# Nanobody design against a Eubacteriales carrier domain-containing protein

Target, a carrier domain-containing protein from Eubacteriales: MRPGTPDPGISALSAKKEAYLMQLSDDVILNLIASVCGTPRALEDGVDLIESGLMDSLARITLFEGLEDLGVELSPTQLSPDALRSARSILAAVREAL

Starting nanobody, numbered sequentially along the chain: QVQLVETGGGLVQAGGSLRLSCAASGNISSIQAMGWFRQAPGKQRELVAAITRSGSTFYADSVKGRFTISRDNTKGSVYLQMNSLKPEDTAVYYCAARARLSEYTVEEYWGRGTQVTVSS

Here is the predicted structure of the unmutated complex.
């Protein structure tokens, strides 16, 4: 369970967290995607994660929990369905939401 | 390996309630997420609710506020409390689990399903 609304004393912690998230490497996020999908082939160009069955409904939930563990706070509604079709599009959407 | 057994389905009148249970056995420590799916005749199977190892929950929009998923980690059991049932909830309900066996090896396990019928 996360804490509630920030107050003035928390502004420095929020800026520190934002700086951390901006520096989170692409490889860490990509490795999470491969782990969630159960294969490093999920990272290959041309792979449609939804058509191949690698990013099903439970995998998506596991992905968002893994992102939360990295400090990335996204709800399932913040990514378009099309963003989940490739590792590259997931990564781009994660970066855009930071 | 993980085995899943659903119980608690049945016939109920609209507005009623049912509680589904899913018992997991075997290597339950490997389970990352469990959920309930349903399939009505002539329709695609859809996610109803899911719960992760950390306790995060997710619900289909059609069941939010009426269904509650919960879990007993020590027993590997997952429950779906279904309130304010509608005829549209009529379906076979399946328990599913996603387990991570190694860094890049995941398995999905499915129960046989349990029928829920909601009469008007």
């Amino acid at each position: 369970m996360r804490p509630g609304t920030p107050d003035p004393g928390i502004s420095a912690l929020s800026a520190k967290k934002e700086a951390y998230l901006m520096q989170l490497s692409d490889d860490v996020i990509l490795n999470l995607i491969a782990s969630v999908c159960g294969t490093p082939r999920a990272l290959e160009d041309g792979v449609d994660l939804i058509e191949s069955g690698l990013m099903d409904s439970l995998a998506r939930i596991t992905l968002f929990e893994g992102l939360e563990d990295l400090g990335v706070e996204l709800s399932p509604t913040q990514l378009s369905p099309d963003a989940l079709r490739s590792a590259r599009s997931i990564l781009a959407a994660v970066r855009e939401a930071l | 390996q993980v085995q899943l057994v659903e119980t608690g389905g049945g016939l109920v009148q609209a507005g009623g309630s049912l509680r589904l249970s899913c018992a997991a056995s075997g290597n339950i420590s490997s389970i990352q997420a469990m959920g309930w799916f349903r399939q009505a005749p002539g329709k695609q199977r859809e996610l109803v609710a899911a719960i992760t190892r950390s306790g995060s929950t997710f619900y289909a929009d059609s069941v939010k506020g009426r269904f509650t998923i919960s879990r007993d980690n020590t027993k590997g059991s997952v429950y779906l409390q279904m309130n304010s049932l509608k005829p549209e909830d009529t379906a076979v309900y399946y328990c599913a689990a996603r387990a991570r066996l190694s860094e890049y090896t995941v398995e999905e396990y499915w129960g046989r399903g349990t029928q829920v019928t909601v009469s008007s």

All structures and binding effects here are computed predictions, with no experimental measurements behind them.

## 1. Thr52Met + Ala96Leu + Arg100Tyr + Val106Pro

In the nanobody, CDR2's Thr52 hydrogen-bonds to target Glu65. In CDR3, Ala96 grazes target Leu58, Arg100 hydrogen-bonds to target Ser35, and Val106 rests on target Gly38.

The variant is predicted to be a compromised binder, so the starting sequence remains the working design. No reliable pose emerges. Lost hydrogen bonds could contribute, but the swaps cannot be judged separately.

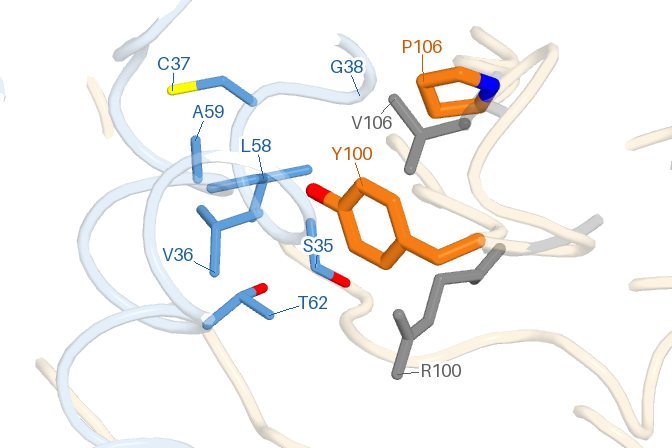
Arg100Tyr and Val106Pro overlaid on the starting pose near target Ser35 and Gly38, with old side chains gray, new ones orange and target residues blue. Only one of the repeated predictions is pictured each time, with dashes for its possible hydrogen bonds; some don't hold up in repeat predictions, and the text doesn't count them.

## 2. Arg98Ile + Tyr104Ala + Val106Tyr + Glu108Gly

In CDR3, Arg98 forms a salt bridge with target Asp56, hydrogen-bonds to the target's Val36 backbone and lies against its Leu58 and Ala59. Tyr104 covers target Ala34 and Pro40, Val106 meets target Gly38, and Glu108 sits near the like-charged target Asp56.

If these swaps go ahead, the working design is expected to remain the better binder. The variant cannot be placed confidently, plausibly because Arg98's polar contacts and Tyr104's ring disappear together.

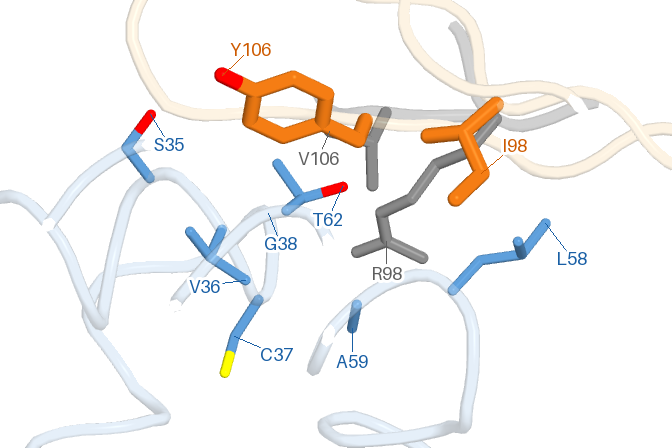
Arg98Ile and Val106Tyr overlaid on the starting pose near target Val36, Gly38 and Leu58.

## 3. Ser102Gly + Val106Tyr

Ser102 in CDR3 has no lasting target contact, while Val106 touches target Gly38.

In simulations of the complex, the variant is predicted to bind more favorably, and it becomes the working design. Tyr106 spreads over target Ser35, Val36 and Thr62, and Gly102 makes no steady contact. Ala33 gains target Ile61. CDR2 rearranges: Thr52 and Ser54 lose their hydrogen bonds to target Glu65, the Arg53 backbone takes over, and Ser54 bonds to target Glu68. Broader packing or glycine's flexibility could be responsible.

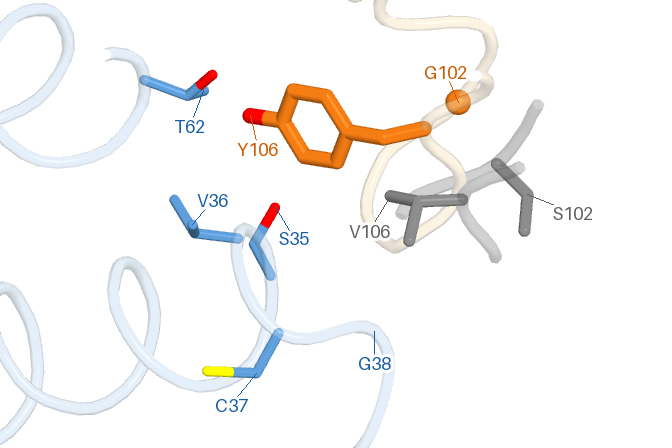
Val106Tyr and Ser102Gly, with target Ser35, Val36, Gly38 and Thr62.

## 4. Phe58Tyr

Phe58 in CDR2 lies against the hydrophobic target residues Ile61, Phe64 and Leu79.

The variant behaves as a poorer binder in the predictions and is dropped. Its placement is uncertain, though the added hydroxyl may be costly to bury in this nonpolar patch.

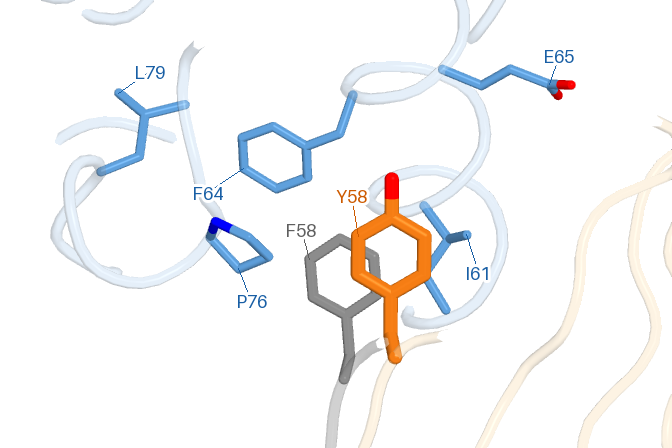
Phe58Tyr, with target Ile61, Phe64, Pro76 and Leu79.

## 5. Thr105Ser

Thr105 in CDR3 makes no steady contact with the target.

With this swap, predicted binding falls behind the working design, which stays. Ser105 is equally detached, and Glu108 loses its packing against target Leu58. Removing the methyl group may alter the loop's shape.

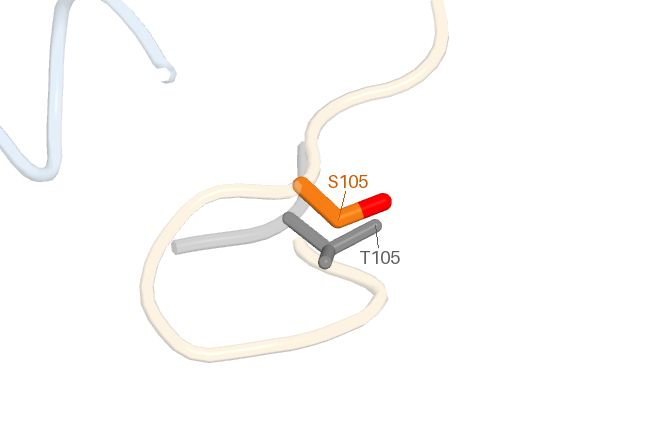
Thr105Ser, with no target residue close enough to draw.

## 6. Tyr106Gln

Tyr106 leans on target Ser35, Val36 and Thr62.

The variant is computed to bind more favorably and replaces the working design. Gln106 keeps target Val36 and hydrogen-bonds to the target's Ser35 backbone. Ala33 gains target Leu58, which Glu108 leaves, and Tyr104 gains target Pro40. A slimmer side chain may let CDR3 settle better.

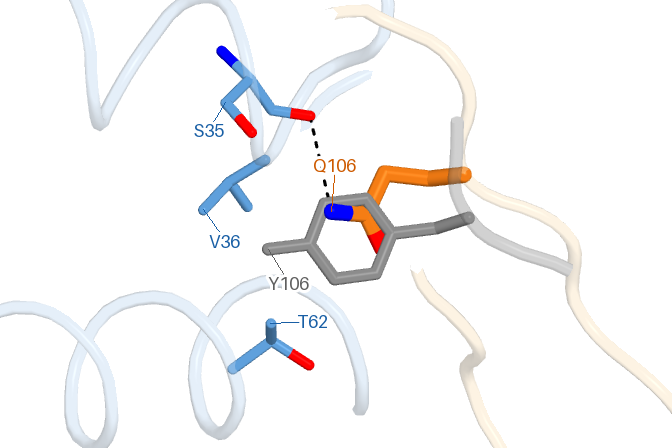
Tyr106Gln, with target Ser35, Val36 and Thr62.

## 7. Phe58Tyr

With Gln106 now present, Phe58 still contacts target Ile61, Phe64 and Leu79.

The variant is predicted to be a severely compromised binder and is discarded. Tyr58 touches target Ile61 and Pro76 but loses Phe64 and Leu79, suggesting that the hydroxyl displaces the ring from that patch. Ala33 also loses target Leu58, while Arg98 gains packing on target Thr62.

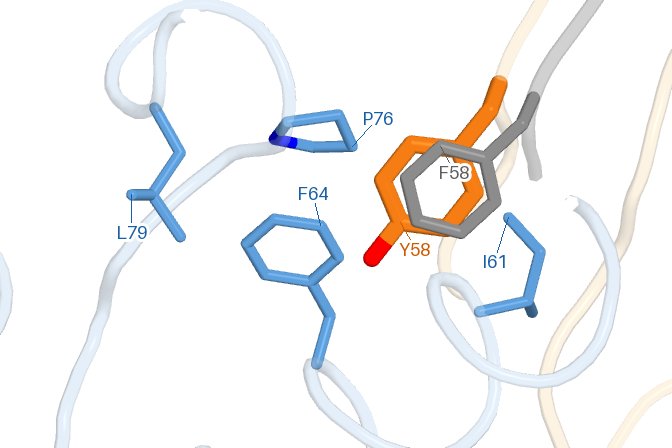
Phe58Tyr, with target Ile61, Phe64, Pro76 and Leu79.

## 8. Ala33Ile + Thr105Ser

Ala33 in CDR1 nestles against target Leu58 and Ile61, while Thr105 has no steady partner.

If the pair goes in, predicted binding weakens, so the working design stands. Ile33 keeps alanine's partners and Ser105 brushes target Gly38. Thr52 and Ser54 bond to target Glu65 in place of Arg53, Arg98 regains its salt bridge to target Asp56, and Ala50 loses target Ile61. These mixed changes offer no clear explanation.

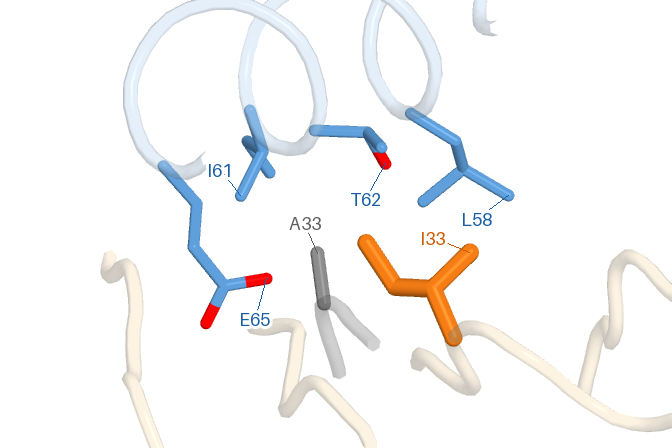
Ala33Ile, with target Leu58, Ile61, Thr62 and Glu65.

## 9. Met34Trp + Ser56Val + Arg98Phe + Glu108Leu

Met34 in CDR1 grazes target Leu58, and Ser56 in CDR2 hydrogen-bonds to target Glu68. Arg98 bonds to the target's Thr62 and Val36 backbone and lies over its Leu58 and Ala59. Glu108 is near target Asp56.

In simulations, the variant is predicted to bind far less favorably, and it is set aside. It finds no dependable pose. Hydrophobic replacements remove hydrogen-bonding groups, and tryptophan may crowd the nanobody's core, but neither effect is isolated.

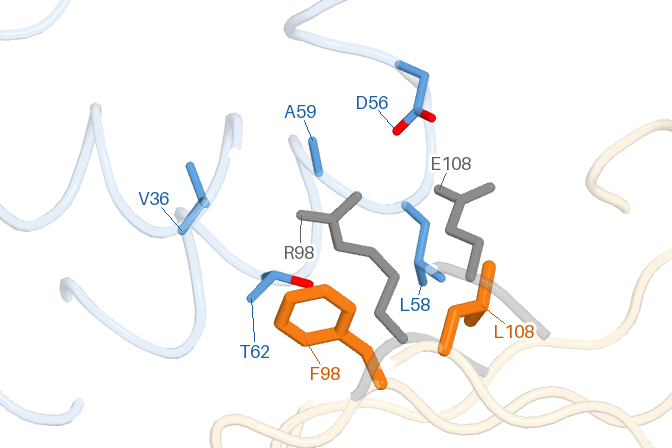
Arg98Phe and Glu108Leu, with target Val36, Asp56, Leu58 and Thr62.

## 10. Ala33Ile

This time only Ala33 changes, at its site against target Leu58 and Ile61.

The variant behaves as a much weaker binder in the model and is not kept. Ile33 reaches no new partners. Ser54 gains a bond to target Glu65, but Arg53 loses that residue and Ala50 loses target Ile61. Isoleucine is probably too bulky for this spot.

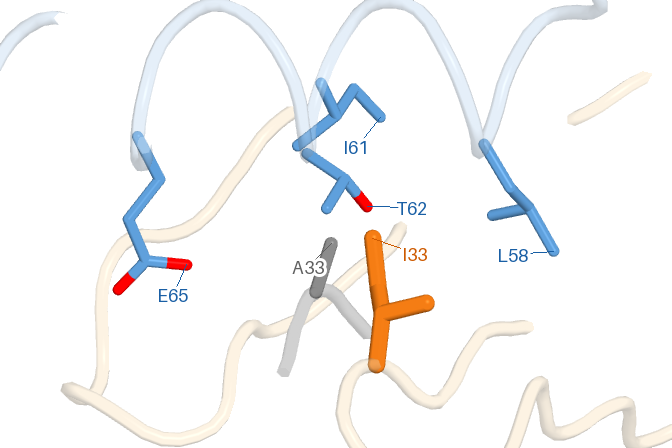
Ala33Ile, with target Leu58, Ile61, Thr62 and Glu65.

## 11. Gln32Ser + Thr52Pro + Arg100Ala + Gln106Val

Gln32 in CDR1 skims target Thr62 and Glu65, and Thr52 rests on the latter. Arg100 and Gln106 hydrogen-bond to target Ser35, with Gln106 also touching target Val36.

Against this combination, the working design is expected to remain much the better binder. No trustworthy pose is found. Proline may distort CDR2, and both side-chain bonds to target Ser35 are removed, but individual effects are unresolved.

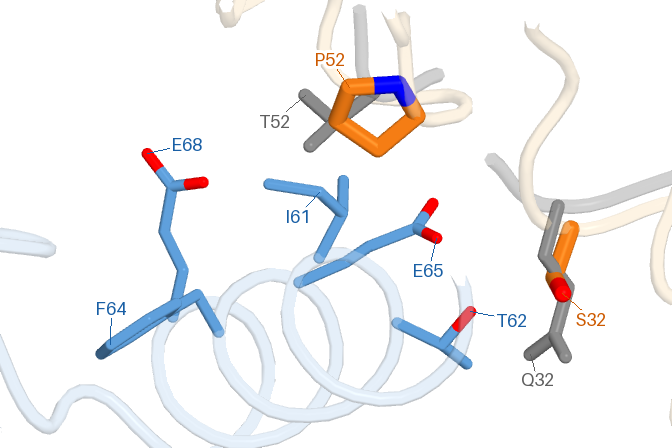
Thr52Pro and Gln32Ser, with target Ile61, Thr62 and Glu65.

## 12. Ala33Val + Phe58Tyr + Thr105Ser + Glu108Asn

Ala33 touches target Leu58 and Ile61, and Phe58 touches target Ile61, Phe64 and Leu79. Thr105 has no steady partner, and Glu108 faces the negative charge of target Asp56.

In simulations, the variant shows more favorable predicted binding, and all four swaps enter the working design. Val33 contacts target Ile61 and Thr62, Tyr58 keeps only target Ile61, and Ser105 brushes target Gly38. Asn108 hydrogen-bonds to target Asp56, which Arg98 again engages in a salt bridge. Thr52 and Ser54 replace Arg53 at target Glu65, and Ala50 loses target Ile61.

Relief of charge repulsion is an attractive explanation, although Glu108Asn is never tested alone. Phe58Tyr and Thr105Ser each lowered predicted binding by themselves, so they may depend on context or simply be carried along.

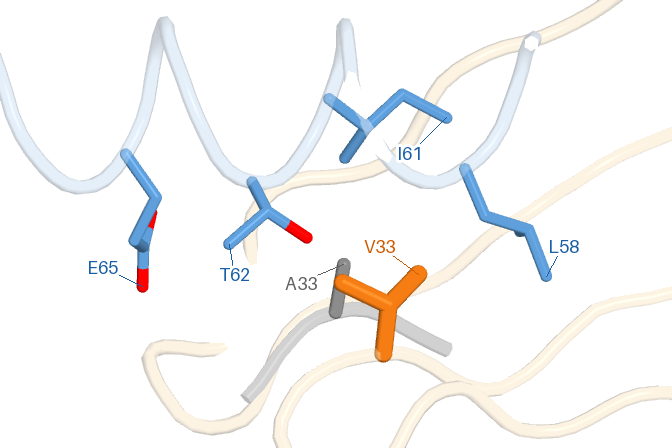
Ala33Val, with target Leu58, Ile61, Thr62 and Glu65.

## 13. Thr52Lys

Thr52 sits against target Glu65 and hydrogen-bonds to it.

The variant is predicted to be a far poorer binder and is dropped. Lys52 lies along target Ile61 and Glu65 and forms a salt bridge with target Glu68, but the hydrogen bond is gone. A short hydroxyl side chain seems to fit better than a long, charged one.

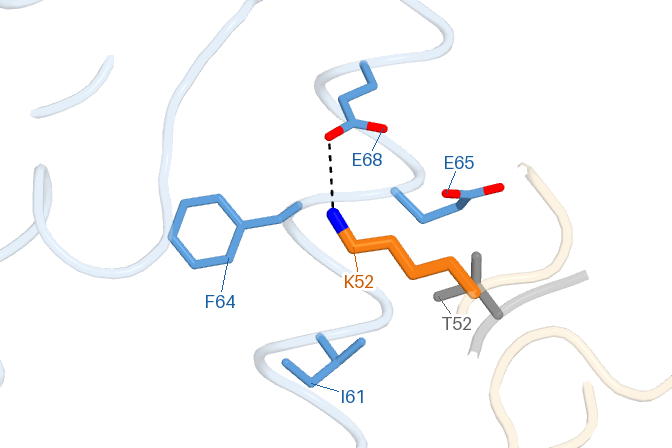
Thr52Lys, with target Ile61, Glu65 and Glu68.

## 14. Ser56Arg

Ser56 now only grazes target Glu65 and Glu68.

If Ser56Arg goes ahead, the working design is roughly matched in predicted binding, so serine stays. Arg56 forms salt bridges with target Glu65, Glu68 and Asp69, while framework Leu47 loses target Ser57. The cost of desolvating and ordering arginine may cancel the electrostatic gain.

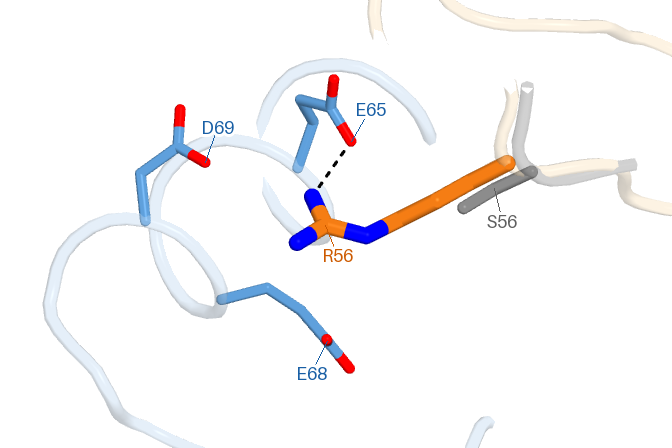
Ser56Arg, with target Glu65, Glu68 and Asp69.

## 15. Gln106Val

Gln106 hydrogen-bonds to the target's Ser35 backbone and touches its Val36 and Gly38.

The variant is predicted to bind more favorably and becomes the working design, restoring the original valine. Val106 contacts only target Gly38, while Arg100 now packs against target Ser35 and bonds to its backbone. In this background, the smaller residue apparently leaves room for Arg100.

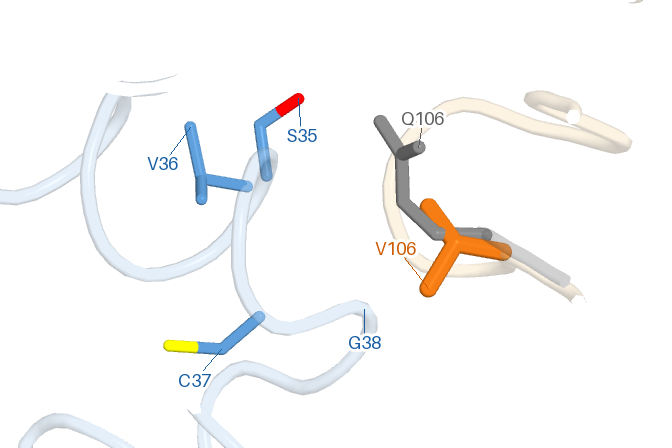
Gln106Val, with target Ser35, Val36 and Gly38.

## 16. Arg98Tyr + Glu103Ile

Arg98 pairs with target Asp56, bonds to the target's Val36 backbone and covers its Leu58 and Ala59. Glu103's backbone hydrogen-bonds to target Ser35.

The variant is computed to be a badly compromised binder and is not adopted. Its pose is unresolved. Tyrosine cannot supply arginine's salt bridge, a likely cause, though Glu103Ile may contribute.

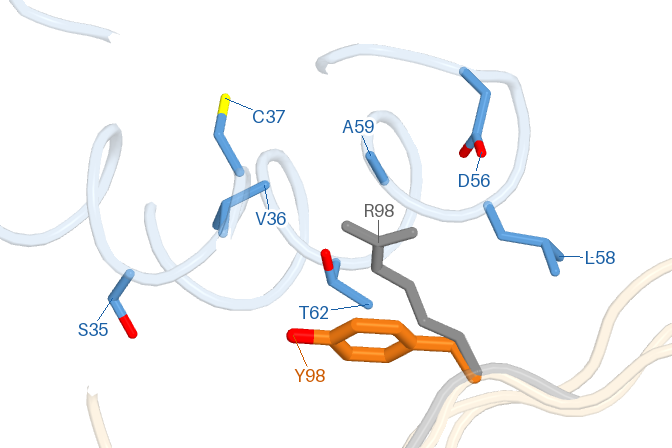
Arg98Tyr overlaid on the working design's pose near target Val36, Asp56, Leu58 and Ala59.

## What the predictions favor

The best design overall comes from variant 15: QVQLVETGGGLVQAGGSLRLSCAASGNISSIQVMGWFRQAPGKQRELVAAITRSGSTYYADSVKGRFTISRDNTKGSVYLQMNSLKPEDTAVYYCAARARLGEYSVENYWGRGTQVTVSS

It differs from the start by Ala33Val + Phe58Tyr + Ser102Gly + Thr105Ser + Glu108Asn and is predicted to bind far better, with a confidently modelled interface.

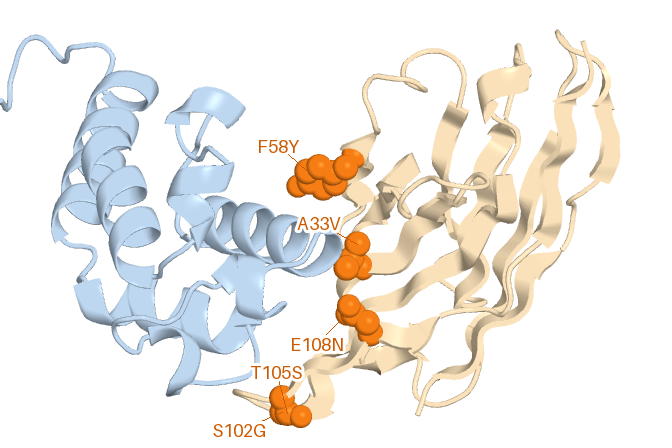
The final complex, with the target pale blue, the nanobody pale orange and side chains that differ from the start as orange spheres.

Around target Asp56, the predictions favor the nanobody's positive Arg98 beside a neutral, polar Asn108. Every variant replacing Arg98 loses a reliable pose, though each carries other swaps. Target Ser35 takes hydrogen bonds from Arg100 and the Glu103 backbone, while Tyr104 covers target Ala34 and Pro40 and bonds to target Asn31. A compact valine at nanobody position 106 suits this arrangement.

Target Leu58 and Ile61 call for nonpolar packing, supplied by Val33, framework Phe37 and an aromatic ring at nanobody position 58, where phenylalanine beats tyrosine in direct comparisons. Target Glu65 is served by the short hydroxyl side chains of Thr52 and Ser54.

The predictions argue against isoleucine at nanobody position 33, lysine at 52, and combinations that strip away polar contacts. Extra salt bridges from CDR2 to the target's acidic patch bring no predicted gain in either variant that adds them.